# Side-chain chemistry at a nanobody interface with a Flavobacteriaceae DNA repair protein

An acidic protein surface poses a difficult chemical problem: its carboxylates are well solvated, and a binder that covers them must compensate for the water it displaces. The site studied here, on a DNA repair protein from Flavobacteriaceae, mixed such groups with aromatic and aliphatic side chains across strands, helices and loops.

Target, possibly one domain of the protein: MKNLLKYKEYLGTVSFSDEDQCLYGKLIGIDDLVSYESDSVSGLKKAFEDAVEDYLETCKSLNKNPLKSYRGVFNIRTTPEKHETLAIMAQKNGLKLNQLVNKAFEEFIQKAAVTEGFLD

Starting nanobody: EVQLVESGGGLVQPGGSLTLSCAASGFTDSSRMMAWYRQAPGKKRELVAYILRGGPADYMDSVKGRFTISRDNAKNSVYLQMNSLRAEDTAVYYCAKAEKYFISSYGLSNIYWGQGTLVTVSS

A model of the two together, with the target as the first chain:
């Protein structure tokens, strides 16, 4: 995954502040806000890993689940033409739109894993 | 040596506004992340908003659109503009500075805390 740090099943963003000449980021996929920053790439990686370790220890001490539950619900904005086409395709195949779209997601994920490595 | 001094708390009616200020001193490195936390009676301290030195900021969901965090790096100060205040916003508000990271629900090592300023929202 480009532009993401990964450590112990956590992903973190990487951004640059030109004004402050520093790197910064935050964990994604969790309910809590966990941020880190550093003046260097190696320092940012260290700060990210330290933040993950602290988060895990804190969650353990409080009997809290440390991972954000992806609930499988999100919003997509698309063109009216694609919306109509997909809805008609779903109806013709005896599927709800949601089911058809999920089949497309499964195909894309499988293709990305084989062809492009999007899931690394 | 390191100090964070909050000001601006007080009593305000629902729907009102307050601006909190926090002045930081004693730091040899420029402030990296600064934040506002709050603690209501009987509840755990929670992160309200944070701001990076360069200005990117984020907020807890319940205050988005009502609160604005900002900073003045020349004065080593961070501000919290609180608008459309509600009774549930009543809490002691703490200024915080971290060297490496914040963890939103809990205070951890590497966080410097101010003394707190009380905000009371009531009729």

All structures were predicted, and the binding outcomes were computed from them rather than measured. Residues were numbered sequentially along each chain, without an antibody numbering scheme. Each trial was compared with the parent, the best design up to that point. The starting nanobody could not be placed reliably on the target.

(1) F102Y, in CDR3, was computed to be favorable and was carried forward. The binder now adopted a defined pose, with the tyrosine against target strand residue Y36 and helix residues D50, A51 and D54. Adding a hydroxyl to the ring plausibly suited this partly aromatic, partly acidic patch, although the uncertain starting pose prevented a comparison of contacts.

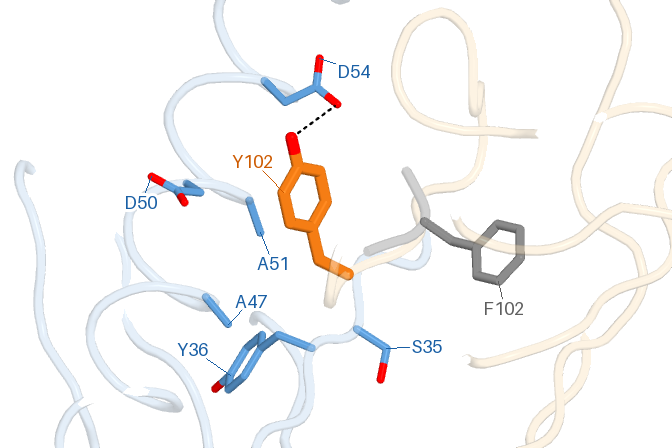
F102Y near target Y36, D50, A51 and D54, with the old binder laid onto the new pose, the old side chain in gray, the new in orange and target residues in blue. These views use one predicted model apiece and draw its polar contacts as dashes; the description keeps to bonds found in a majority of the models.

(2) Y101N, at the neighboring CDR3 position, was computed to be neutral, and the parent was retained. Both residues lay against target E37 and formed a main-chain hydrogen bond with its backbone. That bond required no particular side chain, which may explain why the ring was dispensable.

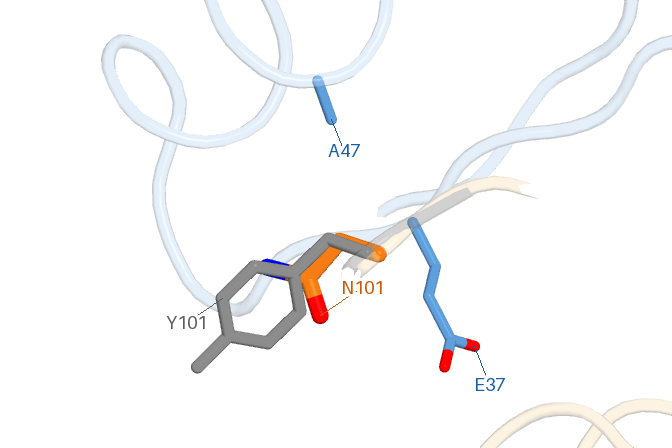
Y101N beside target E37 and A47.

(3) The CDR3 edit Y106G was computed to be unfavorable. The tyrosine had hydrogen-bonded to target D32 and rested against D32, T58, L62 and K64; with glycine, the binder could no longer be positioned with confidence. The edit probably removed an anchor between a target loop and helix, and may also have loosened CDR3.

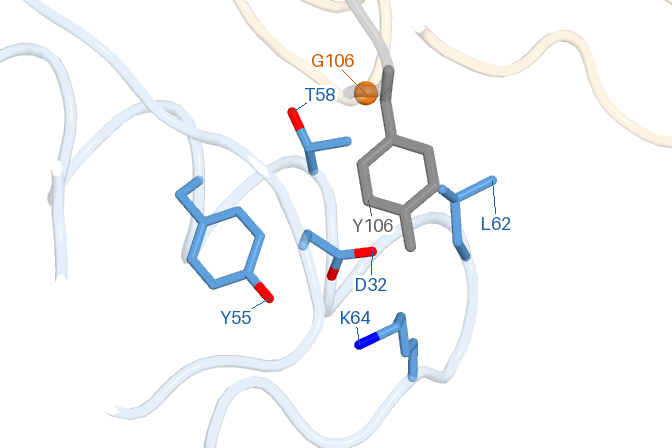
Y106G laid onto the parent's pose, with target D32, T58, L62 and K64.

(4) In CDR1, R32Y was computed to be unfavorable. Both side chains only grazed target E37, but elsewhere binder Y50 lost its hydrogen bond to target S35, and binder R53 and G55 lost contacts with target D20. The cost therefore seemed indirect, arising in CDR2, although removing a positive charge near an acidic surface may have contributed.

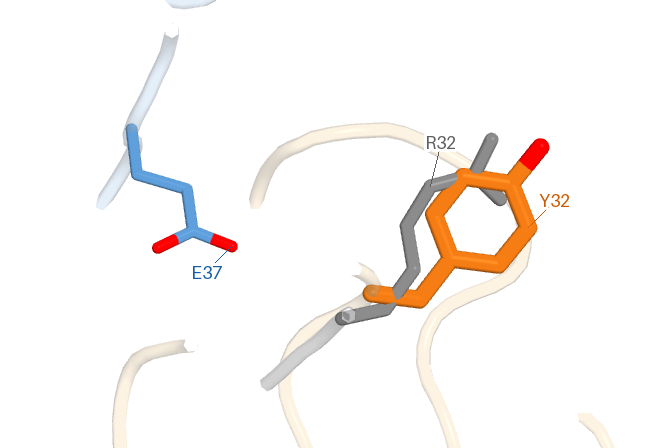
R32Y near target E37.

(5) N110Y, in CDR3, made no appreciable computed difference and was not kept. The asparagine had no persistent partner, and the tyrosine merely brushed target D54. The larger side chain apparently covered too little of the target to matter.

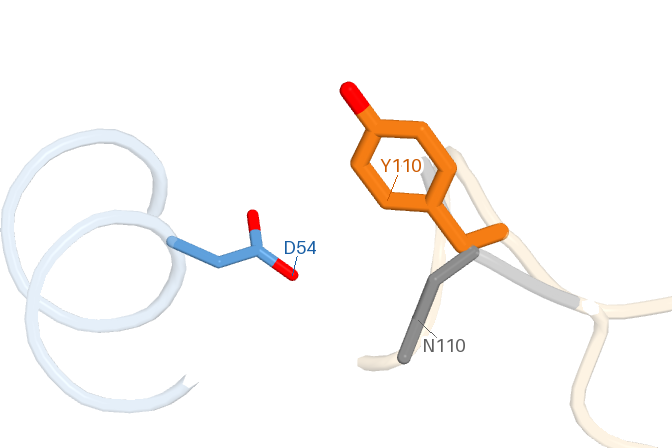
N110Y near target D54.

(6) For the CDR1 edit S31N, the computed outcome was unfavorable. Serine and asparagine each made only marginal contact with target E37, so the contacts did not explain the result.

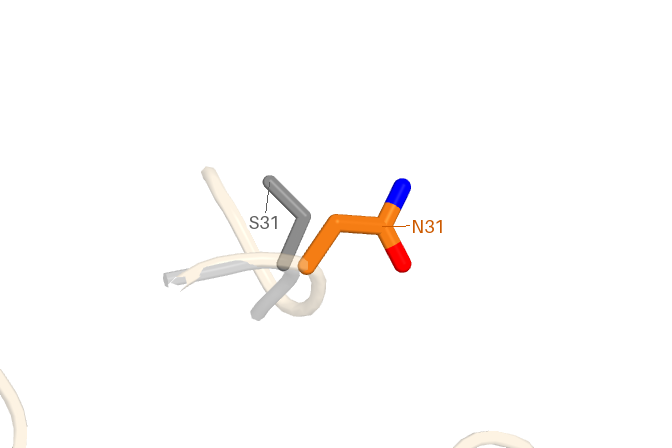
S31N, with no target residue close enough to be drawn.

(7) Y101P was computed to be favorable and gave the new parent. Proline preserved the backbone hydrogen bond and packing with target E37 while also reaching target A47. Although it has no amide hydrogen, proline can still accept a bond through its carbonyl. Its ring may have held CDR3 in a shape suited to strand pairing while adding a small nonpolar contact that neither tyrosine nor asparagine had made.

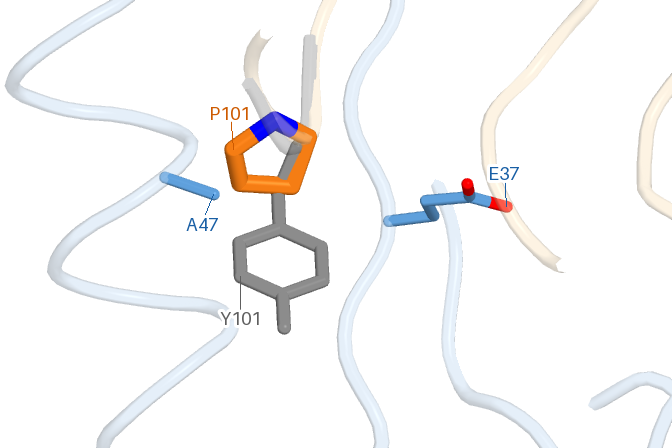
Y101P beside target E37 and A47.

(8) S104N, also in CDR3, was computed to be favorable and was adopted. The residue stayed against target V34 and gained a hydrogen bond to target D54. Meanwhile, binder Y102 gave up a hydrogen bond to that aspartate, and binder Y106 lost contact with target Y55. The longer amide was presumably better placed than serine to reach the carboxylate, enough to outweigh these losses.

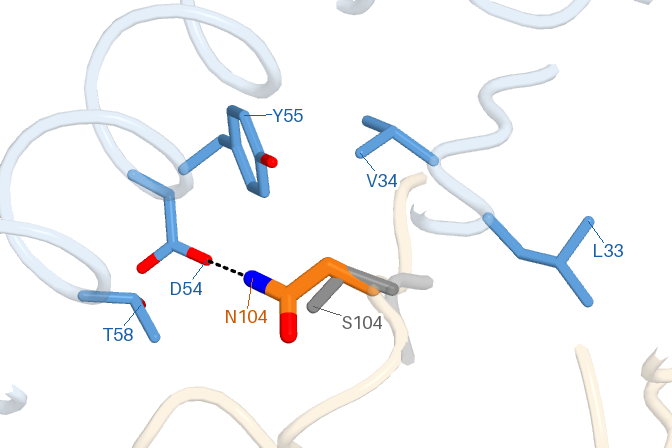
S104N among target V34, D54, Y55 and T58.

(9) P101D was computed to be unfavorable. The backbone bond to target E37 survived, but the contact with target A47 disappeared and the new carboxylate sat close to that of E37. Binder M33 also lost a backbone hydrogen bond to this glutamate, while binder R53 gained a salt bridge to it. Since the similarly sized asparagine had been tolerated earlier, charge repulsion probably added to the cost of losing proline.

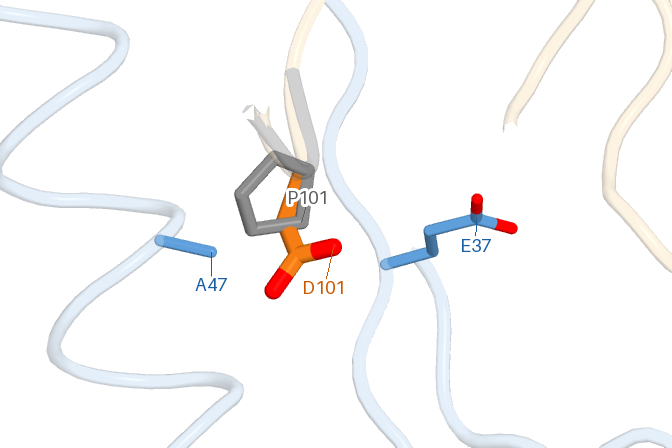
P101D beside target E37 and A47.

(10) In CDR2, G54A was computed to be favorable and joined the parent. Glycine had scarcely reached target D20, whereas the alanine backbone hydrogen-bonded to it. The backbone of binder G55 did likewise, and binder P56 settled against target S17. Because the new bonds came from the main chain, the methyl group probably acted by biasing the loop toward a shape that presented its amides to the aspartate.

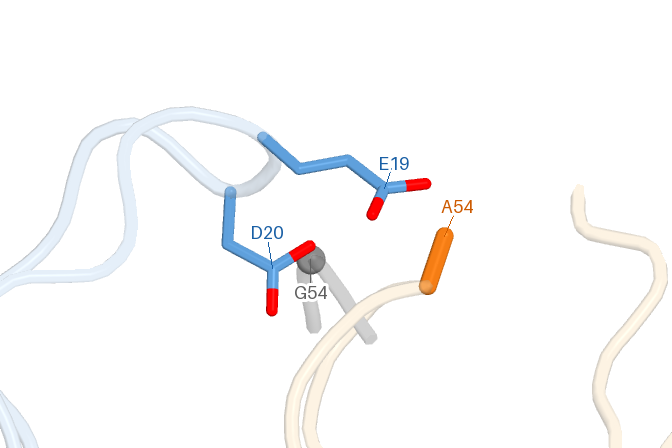
G54A near target E19 and D20.

(11) P101D, repeated on the parent carrying A54, was again computed to be unfavorable. Aspartate kept the backbone bond to target E37 but brought like charges together and lost the packing on target E37 and A47. Binder R53 and A54 also lost their backbone bonds to target D20, suggesting that the disturbance spread to CDR2.

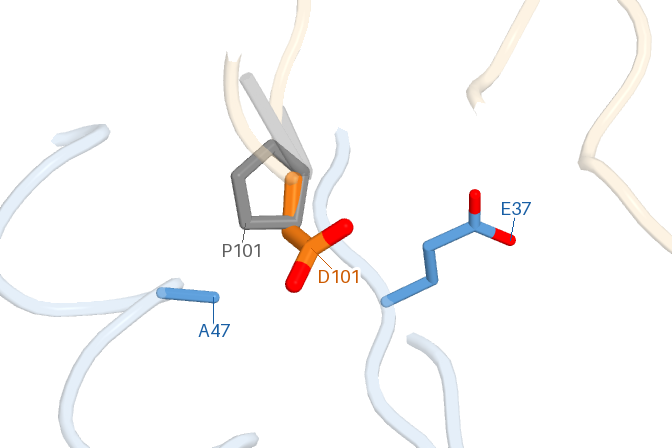
P101D with target E37 and A47.

(12) The computed effect of Y106L was unfavorable. Leucine still lay against target D32, T58 and L62 and added target Y55, but it lost the hydrogen bond to D32 and the contact with target K64. Together with the glycine result, this suggested that the position needed tyrosine's reach and polar tip as well as nonpolar bulk.

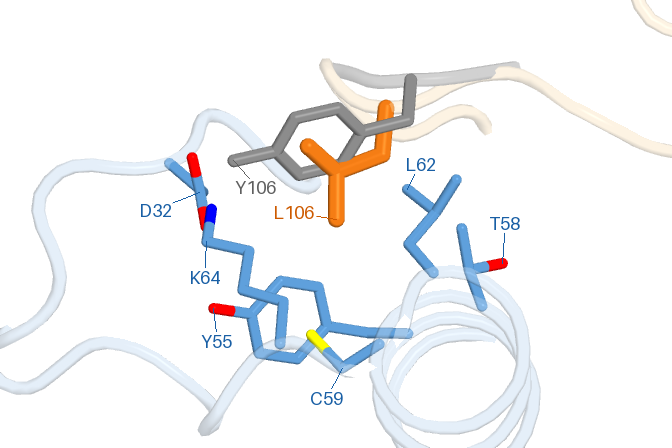
Y106L among target D32, Y55, T58, L62 and K64.

(13) G55R, in CDR2, was computed to be neutral, leaving the parent unchanged. The backbone bond to target D20 persisted, but arginine formed no salt bridge with the acidic loop. Contacts shifted elsewhere, with binder Y50 gaining target L33 and binder P56 losing target S17, among other changes. An opposite charge nearby was evidently not enough to help.

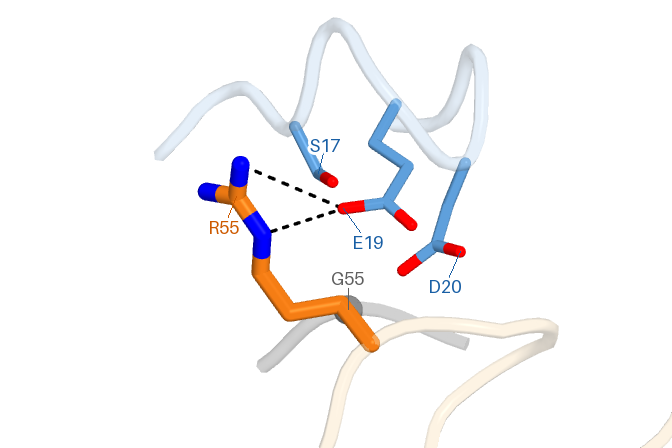
G55R near target S17, E19 and D20.

(14) The CDR1 edit M33Y was computed to be about level with the parent and was set aside. Like methionine, tyrosine covered target S35, Y36 and E37, and it added hydrogen bonds to S35 and the backbone of Y36. These bonds may only have repaid the cost of stripping water from the groups involved.

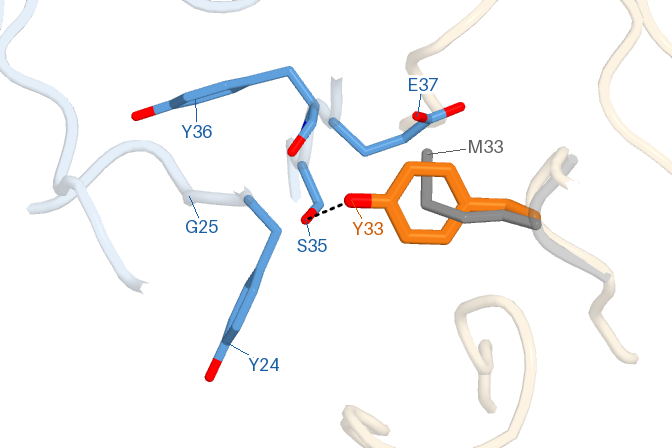
M33Y against target S35, Y36 and E37.

(15) M33G, at the same position, was computed to be unfavorable. Packing across the target strand dwindled to a glancing contact with E37, and binder R53 exchanged its contacts with target D20 for a backbone bond to E37. As methionine and tyrosine had performed alike, the requirement appeared to be enough bulk to cover the strand.

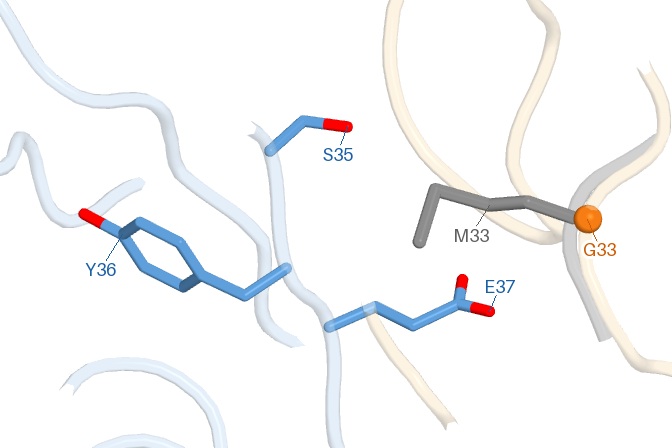
M33G beside target S35, Y36 and E37.

(16) Y102L was computed to be strongly unfavorable. Leucine touched the same target residues, Y36, D50, A51 and D54, so its partners alone did not explain so large a penalty. Elsewhere, binder R53 lost a backbone bond to target D20, and binder P56 and P101 drew away from target S17 and A47, respectively. Given that phenylalanine had also fared worse than tyrosine, the flat ring and hydroxyl together may have seated the whole binder.

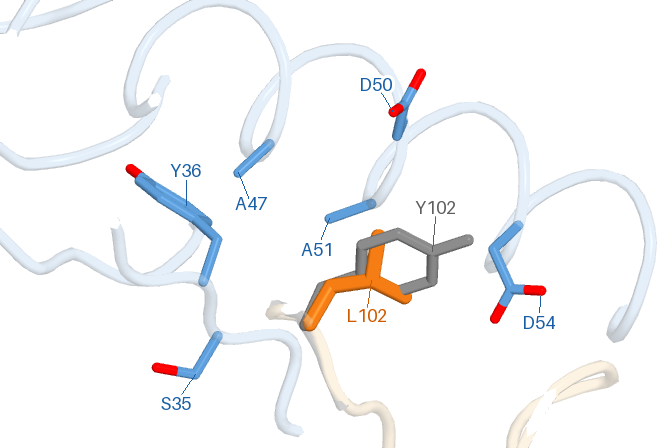
Y102L among target Y36, D50, A51 and D54.

(17) In CDR2, D58W was computed to be unfavorable. A salt bridge with target K26 was replaced by packing on target L33, a contact that binder framework residue L47 lost in turn. Binder R53 and P56 also lost contacts with target D20 and S17. The indole thus seemed to sacrifice a charge pair for a nonpolar patch that was already occupied.

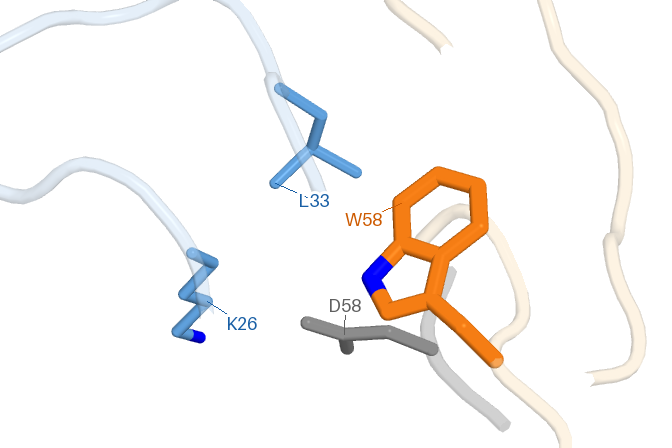
D58W near target K26 and L33.

(18) G55Y was computed to be neither favorable nor unfavorable and was not adopted. Tyrosine kept the backbone bond to target D20, as arginine had. Binder Y106 gained a hydrogen bond to target K64, while binder R53 lost one to the D20 backbone and binder P56 left target S17. Binder position 55 appeared to contribute mainly through its main chain.

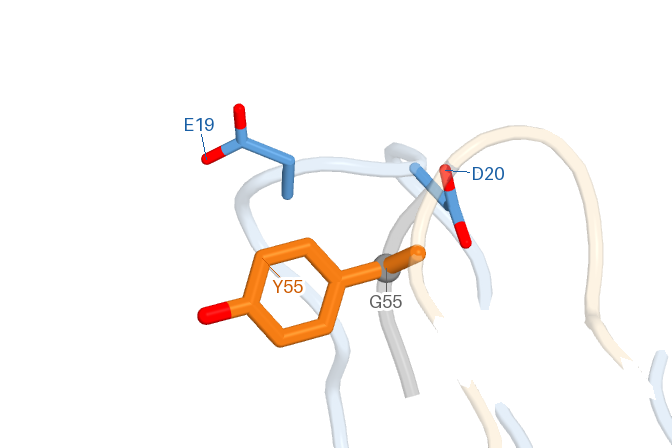
G55Y near target E19 and D20.

The best design was the parent established in trial 10, G54A+Y101P+F102Y+S104N. It was computed to be far more favorable than the starting nanobody, and its interface was predicted with confidence.

Final nanobody: EVQLVESGGGLVQPGGSLTLSCAASGFTDSSRMMAWYRQAPGKKRELVAYILRAGPADYMDSVKGRFTISRDNAKNSVYLQMNSLRAEDTAVYYCAKAEKPYINSYGLSNIYWGQGTLVTVSS

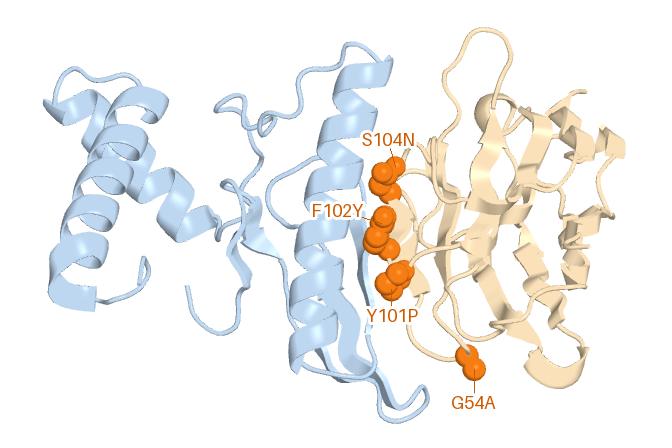
The final complex, with the target in pale blue, the binder in pale orange and the side chains of G54A+Y101P+F102Y+S104N as orange spheres.

Overall, the predictions favored a binder whose CDR3 paired with the target main chain, with binder P101, I103 and S105 bonded to target E37, S35 and L33, respectively. Along this segment they favored proline at 101, tyrosine at 106 and especially at 102, and an amide at 104, which in the final model hydrogen-bonded to target D54 and T58. Outside CDR3, they favored a bulky side chain at binder position 33, a carboxylate at 58 facing target K26, and alanine at 54, where the CDR2 backbone engaged target D20 beside a salt bridge from binder R53 to target D39.

The same predictions argued against an acid at binder position 101, leucine in place of Y102 or Y106, glycine at 33 or 106, and tryptophan at 58. Binder S31 and R32 were preferred to the replacements tried, despite their marginal contacts. Larger side chains at 55 or 110 and extra hydrogen bonds at 33 brought no predicted gain in binding.